# Mutating a minibinder against MraZ

The target was the transcriptional regulator MraZ from Bacteroidota.

Target sequence: MFVGEYIVKLDAKGRIAFPSGLKKQIPAEDLEKPFVVKKDIYEPCLILYPEQEWDTHMSIMKRKLNPFNRVHARIIRDYHRDSARLPFDGSFRLLIPKKLLDDVNIDKEMVLAGQEGKIEIWSKEEYDKQRMDQEVFAKNIEEILGNDTNFYE

Starting binder sequence: QSEEEDERQEEAVAQIIAEAPDSGNIEELKRAIRIVRKGKSPRARNLETQAEIALLELKLAQQ

Folding the sequences together gives this model.
């Protein structure tokens, strides 16, 4: 699973060199497989999925969505529209679509942060803001778990 | 303690998701997503997807 934080820069063509620290965490049988990049629906970041992790994520999503429900059909379309399959090139670089980079305000520099089965991609500014929210996150857990109203009742 | 607390967290998040259509509490769903995104279990992954769907449903209903 992916752990660690790496600062990377775009080259002139919009590619990033995949960090060696993250590459080492890819099983050897998966090194030739593409990643899928998707704009996160909640956070101002991109999420980079190994192909198998993406397939699992979509399988869960499809089981819970009803394609005959108009709202769910729109969710499915929008989810696919905001994603892209990214094969590695011969130098183990990924070409990230400019639209996706613009959507999360990445111009030159980004943070790749391992998150178990996937990698988050943030602008440096948004990443630093997210780290400040860790203290708020701990308080939010207390509100959910420490509330006198037991959610199991 | 960590596994038992993770299970309690997951159950609390499941309840938030179940109540979301009635409560309309988008901010609570966002917090629930943050909690389960840090989880490592198959249930946490499933709950993250459920919470994402519930959030999208609420946002679209408010459009």
């Amino acid at each position: 699973m992916f752990v660690g934080e790496y600062i990377v820069k775009l080259d002139a063509k919009g590619r990033i060199a995949f960090p060696s620290g993250l590459k080492k965490q890819i099983p050897a049988e998966d090194l030739e497989k593409p990643f899928v990049v998707k704009k996160d629906i909640y956070e101002p970041c991109l999420i980079l999925y190994p192909e198998q992790e993406w397939d699992t994520h979509m399988s869960i999503m499809k089981r819970k969505l009803n394609p005959f429900n108009r709202v769910h059909a729109r969710i499915i379309r929008d989810y696919h529209r905001d994603s892209a399959r990214l094969p590695f090139d011969g130098s183990f670089r990924l070409l990230i679509p400019k639209k996706l980079l613009d959507d999360v305000n990445i111009d030159k520099e980004m943070v790749l942060a391992g998150q178990e089965g996937k990698i988050e991609i943030w602008s440096k500014e948004e990443y630093d803001k997210q780290r400040m929210d860790q203290e708020v996150f701990a308080k939010n857990i207390e509100e959910i778990l420490g509330n006198d109203t037991n959610f199991y009742e | 303690q960590s596994e038992e607390e993770d299970e309690r967290q997951e159950e609390a998040v499941a309840q938030i998701i179940a109540e979301a259509p009635d409560s309309g509490n988008i901010e609570e769903l966002k917090r629930a997503i943050r909690i389960v995104r840090k989880g490592k279990s198959p249930r946490a992954r499933n709950l993250e997807t459920q919470a994402e769907i519930a959030l999208l449903e609420l946002k679209l209903a408010q459009q």

All structures and binding outcomes described here were computed predictions, not measurements.

## 1. Variant Q50M+E52R+E57Y

The predicted effect of Q50M+E52R+E57Y, all in binder helix 3, was weaker binding. Neither this variant nor the starting design could be placed reliably on the target, so contacts offered no explanation. The starting design was kept.

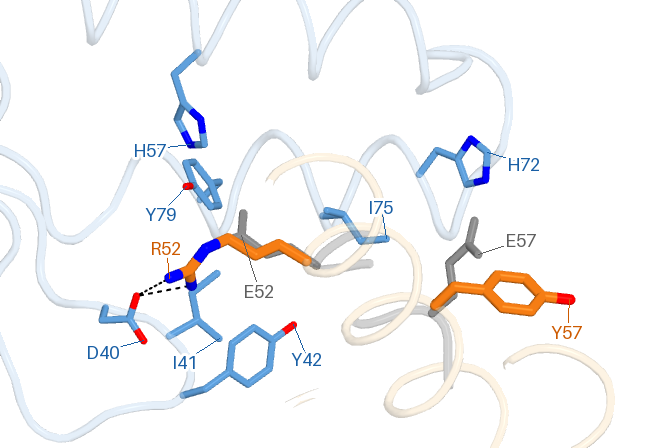
E52R and E57Y near target I41, H57, H72 and Y79, with old side chains in gray, new ones in orange and target residues in blue. Each close-up shows one of several predicted models, with close polar atoms joined by dashes; the text goes by what most predictions agree on, which may be fewer bonds.

## 2. Variant E11Y+R31L+I53Q

E11Y+R31L+I53Q, one mutation in each binder helix, was predicted to disfavor binding. The binding geometry remained uncertain, leaving the loss unexplained, and the mutations were dropped.

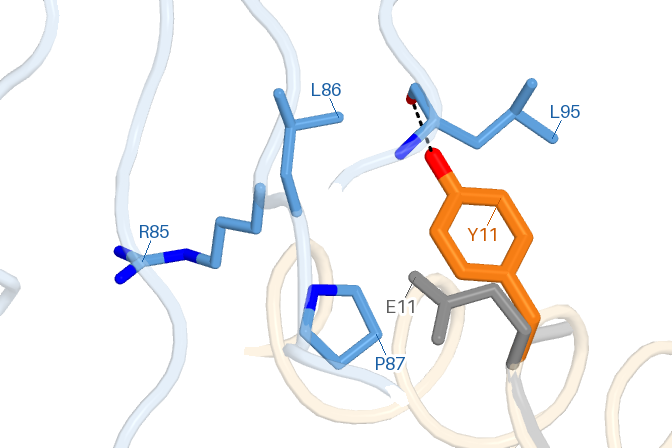
E11Y near target R85, L86, P87 and L95, with the old binder superimposed on the new pose.

## 3. Variant K38R

With K38R, in the loop after binder helix 2, the modelled interaction was reinforced. The binder now took up a defined position, in which its R38 grazed target Q115. Arginine keeps lysine's charge and offers more hydrogen-bond donors, but so faint a contact hardly explained the gain. This variant became the best design so far.

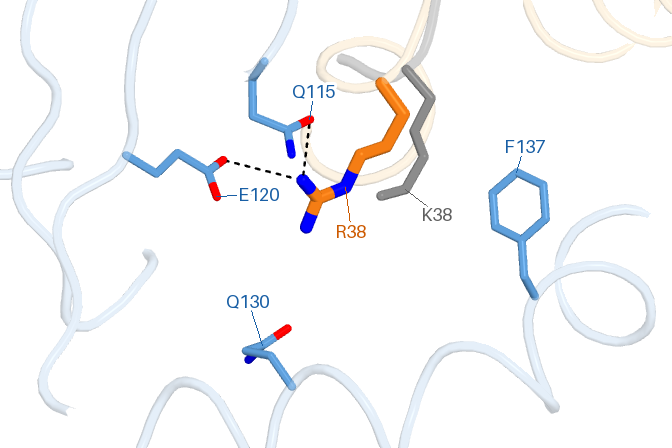
K38R with target Q115, E120, Q130 and F137.

## 4. Variant R37Y+E52L+I53A

For R37Y+E52L+I53A, predicted binding deteriorated relative to the best design so far. In binder helix 2, R37 had formed a salt bridge with target D40 and leaned on Y42. In helix 3, E52 had hydrogen-bonded to target Y79, while I53 had nestled against target M61, K64 and L65.

The variant had no dependable placement and was discarded. Leucine's side chain cannot hydrogen-bond and alanine fills less space than isoleucine, so either may have contributed, but no mutation was tested separately.

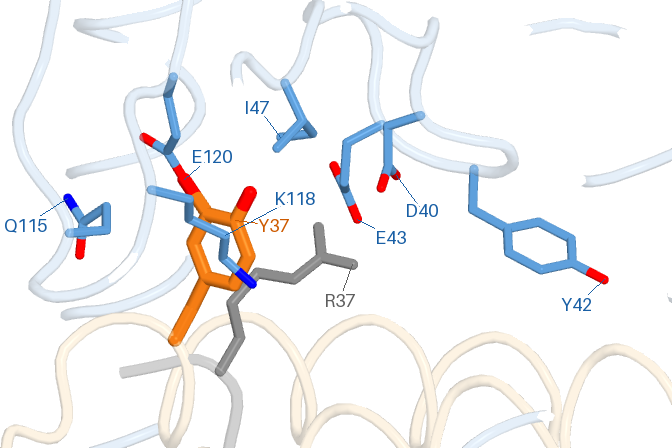
R37Y with target D40, Y42, E43 and K118.

## 5. Variant L60I

L60I, near the end of binder helix 3, was predicted to make binding neither stronger nor weaker. Leucine had rested against target V71 and R74, and isoleucine reached I75 as well. Elsewhere, binder R45 met target T56. The two equally sized hydrophobic side chains apparently served this patch about equally well, and L60 stayed.

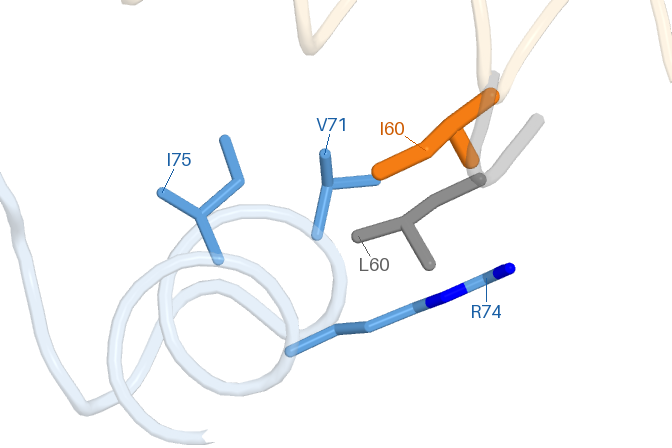
L60I beside target V71, R74 and I75.

## 6. Variant Q9L+R37W+E48D

Q9L+R37W+E48D had a neutral influence on computed binding. In binder helix 1, Q9 had only brushed target I141 and L145, and L9 made no lasting contact. W37 gave up arginine's contacts with target D40 and Y42. In helix 3, the shorter D48 lost glutamate's salt bridge to target K118 and merely skimmed Y42.

These losses may have been offset, since binder E52 gained a salt bridge to target K38, and the positive charge of binder R37 no longer sat near target K118. The mutations were not retained.

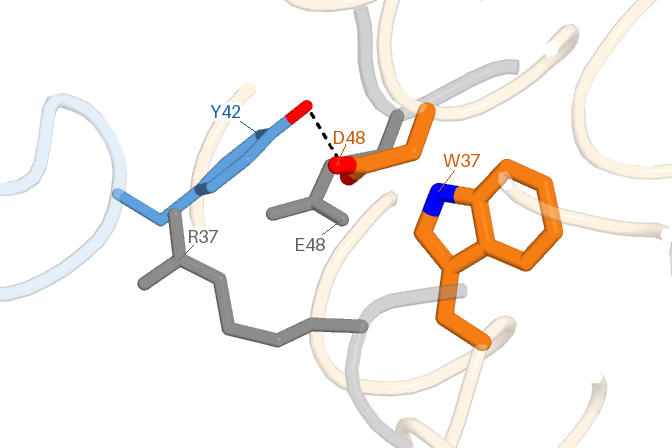
R37W and E48D near target Y42, with the old binder superimposed on the new pose.

## 7. Variant R31A+N46E+L60I

Owing to R31A+N46E+L60I, the predicted interaction was strengthened. In binder helix 2, R31 had lacked a stable partner, whereas the small A31 fitted against target F137. In helix 3, N46 had lain against target I60, and E46 instead formed salt bridges with target R63 and K64. Binder I60 again reached target I75.

Because L60I alone had been neutral, the gain plausibly involved the new charge pairing, the alanine's fit or both. All three mutations were carried forward.

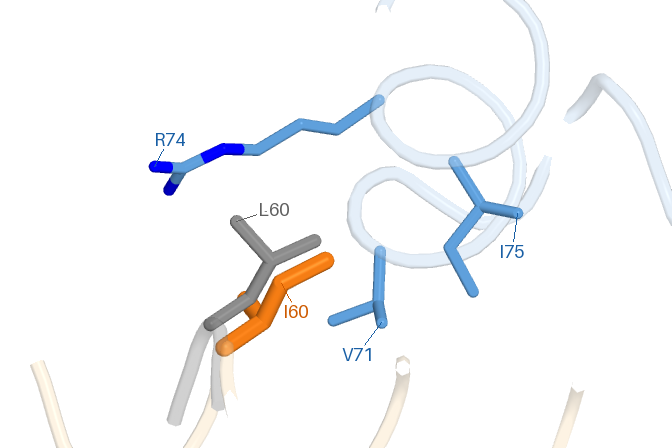
L60I with target V71, R74 and I75.

## 8. Variant R8N+E28N+R37Q

For R8N+E28N+R37Q, expected binding persisted essentially unchanged. Binder R8 in helix 1 and E28 in helix 2 had made only glancing contacts, so they had little to lose. Q37 lay against target K118 but lacked arginine's bonds to target D40 and Y42.

Neighbors may have compensated: binder K30 formed a salt bridge with target E43, and binder R34 switched from target E43 to E120. The variant was set aside.

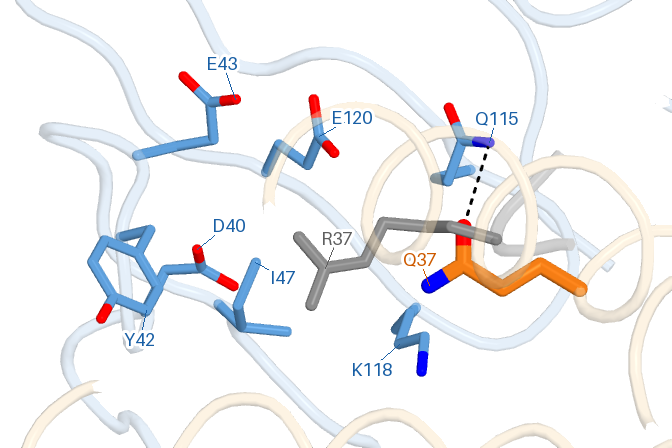
R37Q among target D40, Y42, E43, K118 and E120.

## 9. Variant I16V+E48L+I53R

The computed effect of I16V+E48L+I53R was much weaker binding. I16, in binder helix 1, had been at the fringe of target I141 and I144. E48L removed the charge that paired with target K118, and I53R put a positive charge where isoleucine had met target M61, K64 and L65.

Arginine would seem ill suited to a hydrophobic patch bordered by lysine, but the variant could not be placed well enough to check this. It was rejected.

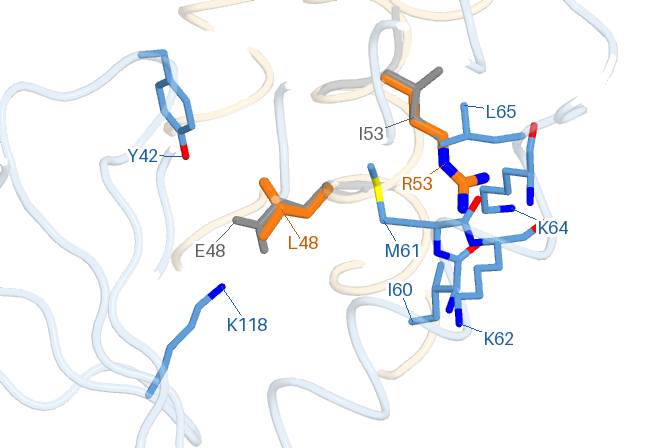
I53R and E48L near target M61, K64, L65 and K118, with the variant superimposed on the earlier design's pose.

## 10. Variant E46F+E48A+I60E

E46F+E48A+I60E, within binder helix 3, was predicted to strongly disfavor binding. The mutations removed the glutamates that had paired with target R63, K64 and K118, and introduced a charge where isoleucine had covered target V71 and I75. No reliable complex emerged. Losing charge pairing and hydrophobic contact together was a plausible cause, and none of the mutations was kept.

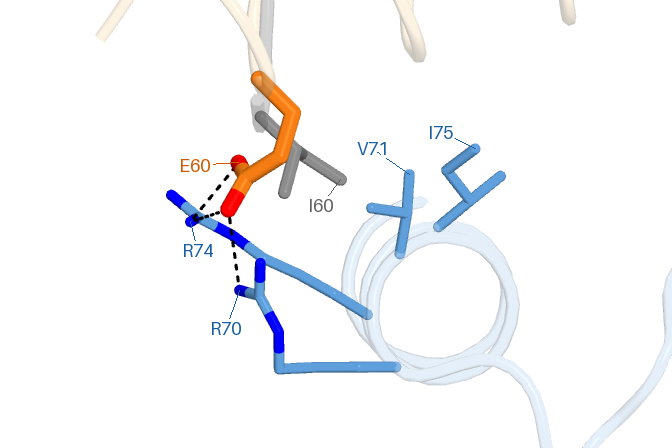
I60E with target R70, V71, R74 and I75.

## 11. Variant G39Q

G39Q, in the loop between binder helices 2 and 3, left the predicted strength of the interaction undisturbed. Glycine had made no persistent contact, and glutamine just reached target E116. Binder R37 lost its hold on target Y42 and binder R34 eased away from target E43, at no evident cost. G39 stayed.

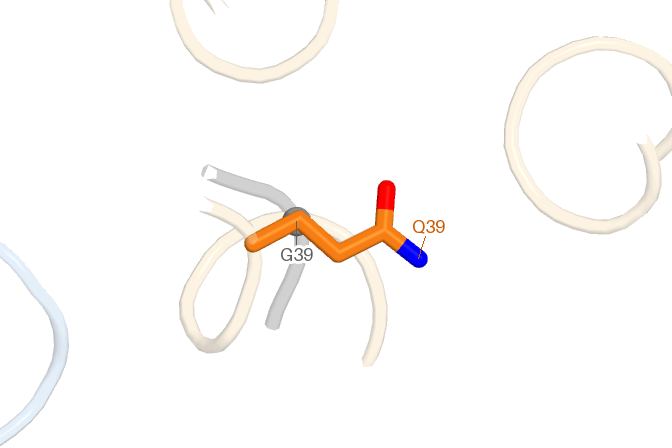
G39Q, with no target residue near enough to be drawn.

## 12. Variant R37L+L56P+I60V

For R37L+L56P+I60V, computed binding deteriorated sharply. In binder helix 3, L56 had sat among target I41, I75 and Y79. R37L removed the charge facing target D40, and I60V shortened the side chain facing target V71, R74 and I75.

The variant had no trustworthy placement and was dropped. Proline was the leading suspect, since it disrupts helices and other replacements of R37 had been tolerated, but its effect was not isolated.

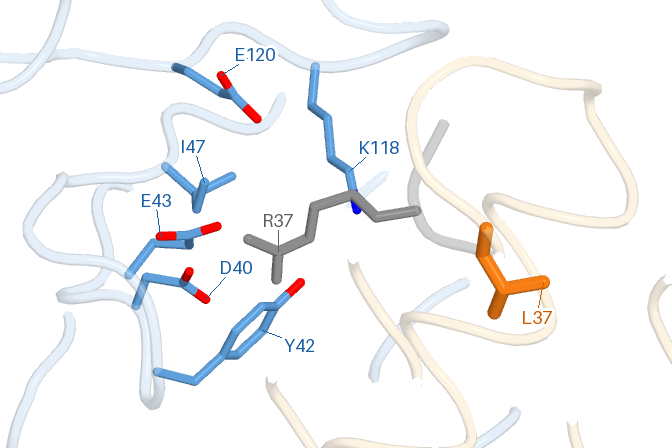
R37L near target D40, Y42 and K118, with the variant superimposed on the earlier design's pose.

## 13. Variant E28Y+E48Q+I60N

E28Y+E48Q+I60N was expected to weaken binding. Binder Y28 made fuller contact with target I144 than glutamate had, but Q48 reduced the salt bridge with target K118 to a hydrogen bond. Binder N60 still touched target V71 and hydrogen-bonded to R74, but no longer reached I75. The lost negative charge, or a polar amide on a largely hydrophobic patch, may have outweighed any benefit from tyrosine. The variant was discarded.

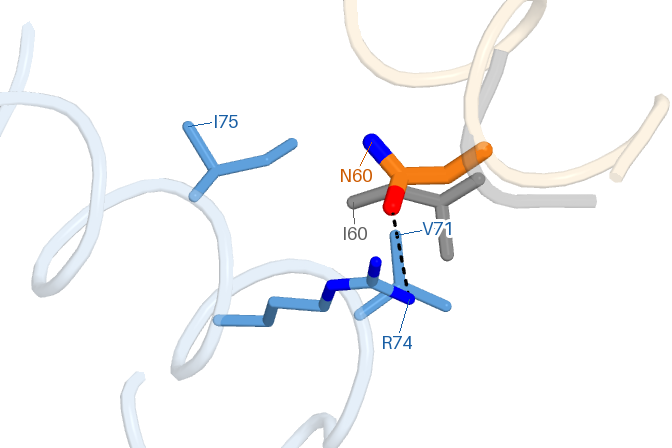
I60N beside target V71, R74 and I75.

## 14. Variant K40P

K40P, in the loop before binder helix 3, had a neutral influence on predicted binding. Lysine had lain against target E116, which proline only grazed. That contact seemed to matter little, and loops generally accommodate proline more easily than helices do. The best design so far was unchanged.

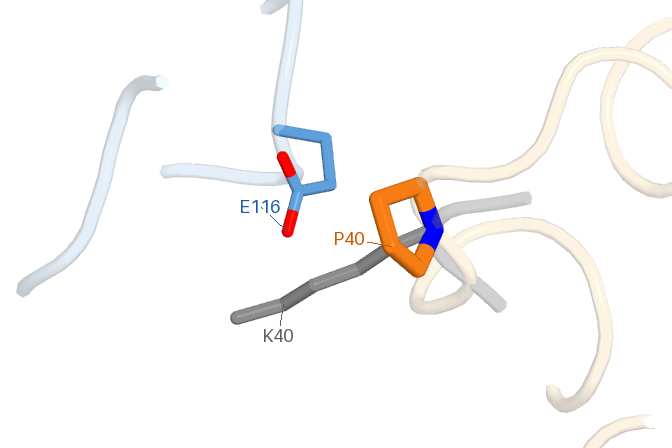
K40P beside target E116.

## 15. Variant T49V

Due to T49V, in binder helix 3, the modelled interaction was greatly reinforced. Threonine had pressed against target I60 and M61, and valine added H57. Binder E46 also gained contact with target I60, while binder I53 lost contact with target M61.

Valine has nearly the shape of threonine, with a methyl group in place of the hydroxyl. It probably avoided the cost of burying a polar group against hydrophobic side chains. As the only mutation, T49V could be credited with the gain, and it was carried forward.

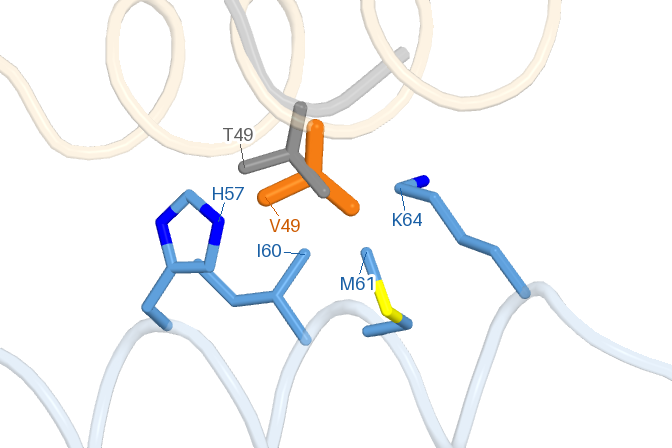
T49V with target H57, I60, M61 and K64.

## 16. Variant G39Q+K40P+Q50E

For G39Q+K40P+Q50E, predicted binding improved on the best design so far. In binder helix 3, E50 kept glutamine's contact with target K64 and added a salt bridge to it. Loop residues Q39 and P40 only brushed target E116. Farther away, binder R8 met target F151, and binder R34 hydrogen-bonded to target Q130.

Each loop mutation had been neutral alone in an earlier design, which pointed toward the new salt bridge, although a joint effect remained possible. All three were kept.

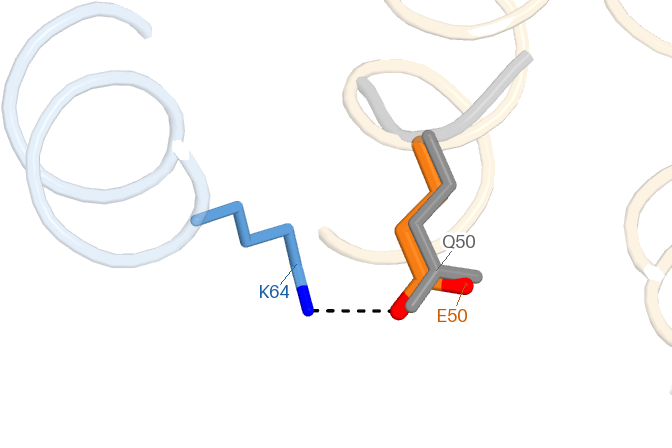
Q50E beside target K64.

## 17. Variant E5T+E28L+L55W

The predicted result of E5T+E28L+L55W was neither stronger nor weaker binding. Position 5, in binder helix 1, had no lasting contact before or after. L28 settled more fully on target I144, and W55, in helix 3, covered target I41 and Y42 as leucine had. Nearby polar contacts were exchanged: binder K30 gained a salt bridge to target E43, for example, while binder K59 lost a hydrogen bond to the backbone of target I41. The added hydrophobic bulk brought no evident benefit, and the variant was not adopted.

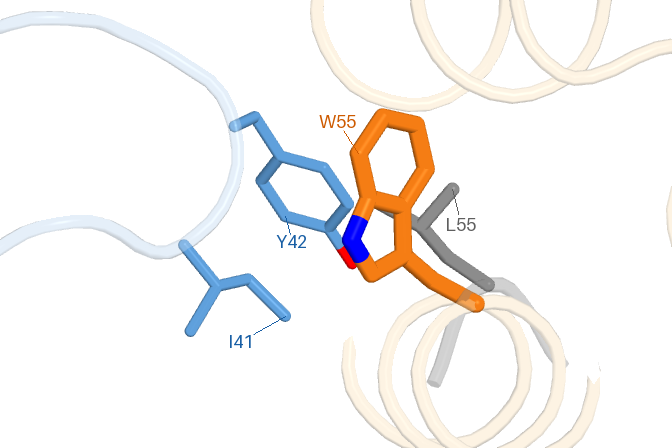
L55W beside target I41 and Y42.

## The final design and what the predictions favored

The best design overall was variant 16, which carried R31A+K38R+G39Q+K40P+N46E+T49V+Q50E+L60I. It had a confidently modelled interface and was predicted to bind far better than the starting design.

Final binder sequence: QSEEEDERQEEAVAQIIAEAPDSGNIEELKAAIRIVRRQPSPRARELEVEAEIALLELKIAQQ

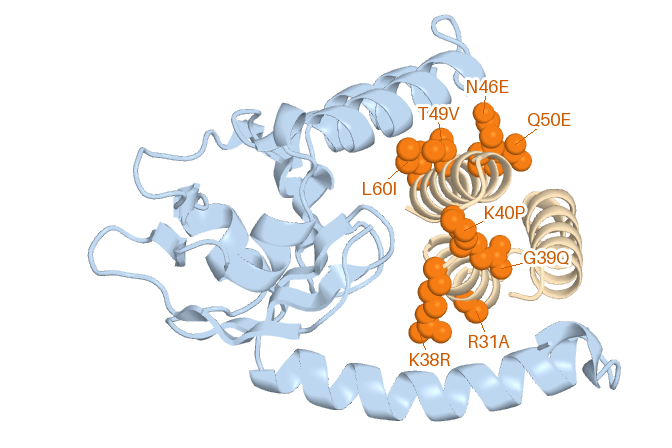
The final complex, with the target in pale blue, the binder in pale orange and side chains that differ from the start as orange spheres.

The predictions favored a hydrophobic stripe along binder helix 3: V49 against target H57, I60 and M61, I53 against target L65, L56 against target I41, I75 and Y79, and leucine or isoleucine at position 60 against target V71 and R74. Valine in place of threonine at position 49 was the clearest single lesson.

Beside that stripe, they favored acidic residues facing the target's basic ones, with binder E46 at target R63 and K64, E50 at target K64, and E48 at target K118. Binder E52 supplied hydrogen bonds to target H57 and Y79. On helix 2, the small A31 and hydrophobic I35 met target I141, and R34 paired with target E43. Arginine was preferred to lysine at binder position 38, whereas positions 37, 39, 40 and 55 tolerated quite different side chains.

The changes to avoid were less certain, because every unfavorable variant combined several mutations. Taken together, the predictions argued against small or polar residues at binder position 53, polar or charged ones at 60, proline within helix 3, and loss of the negative charge at 46, 48 or 52.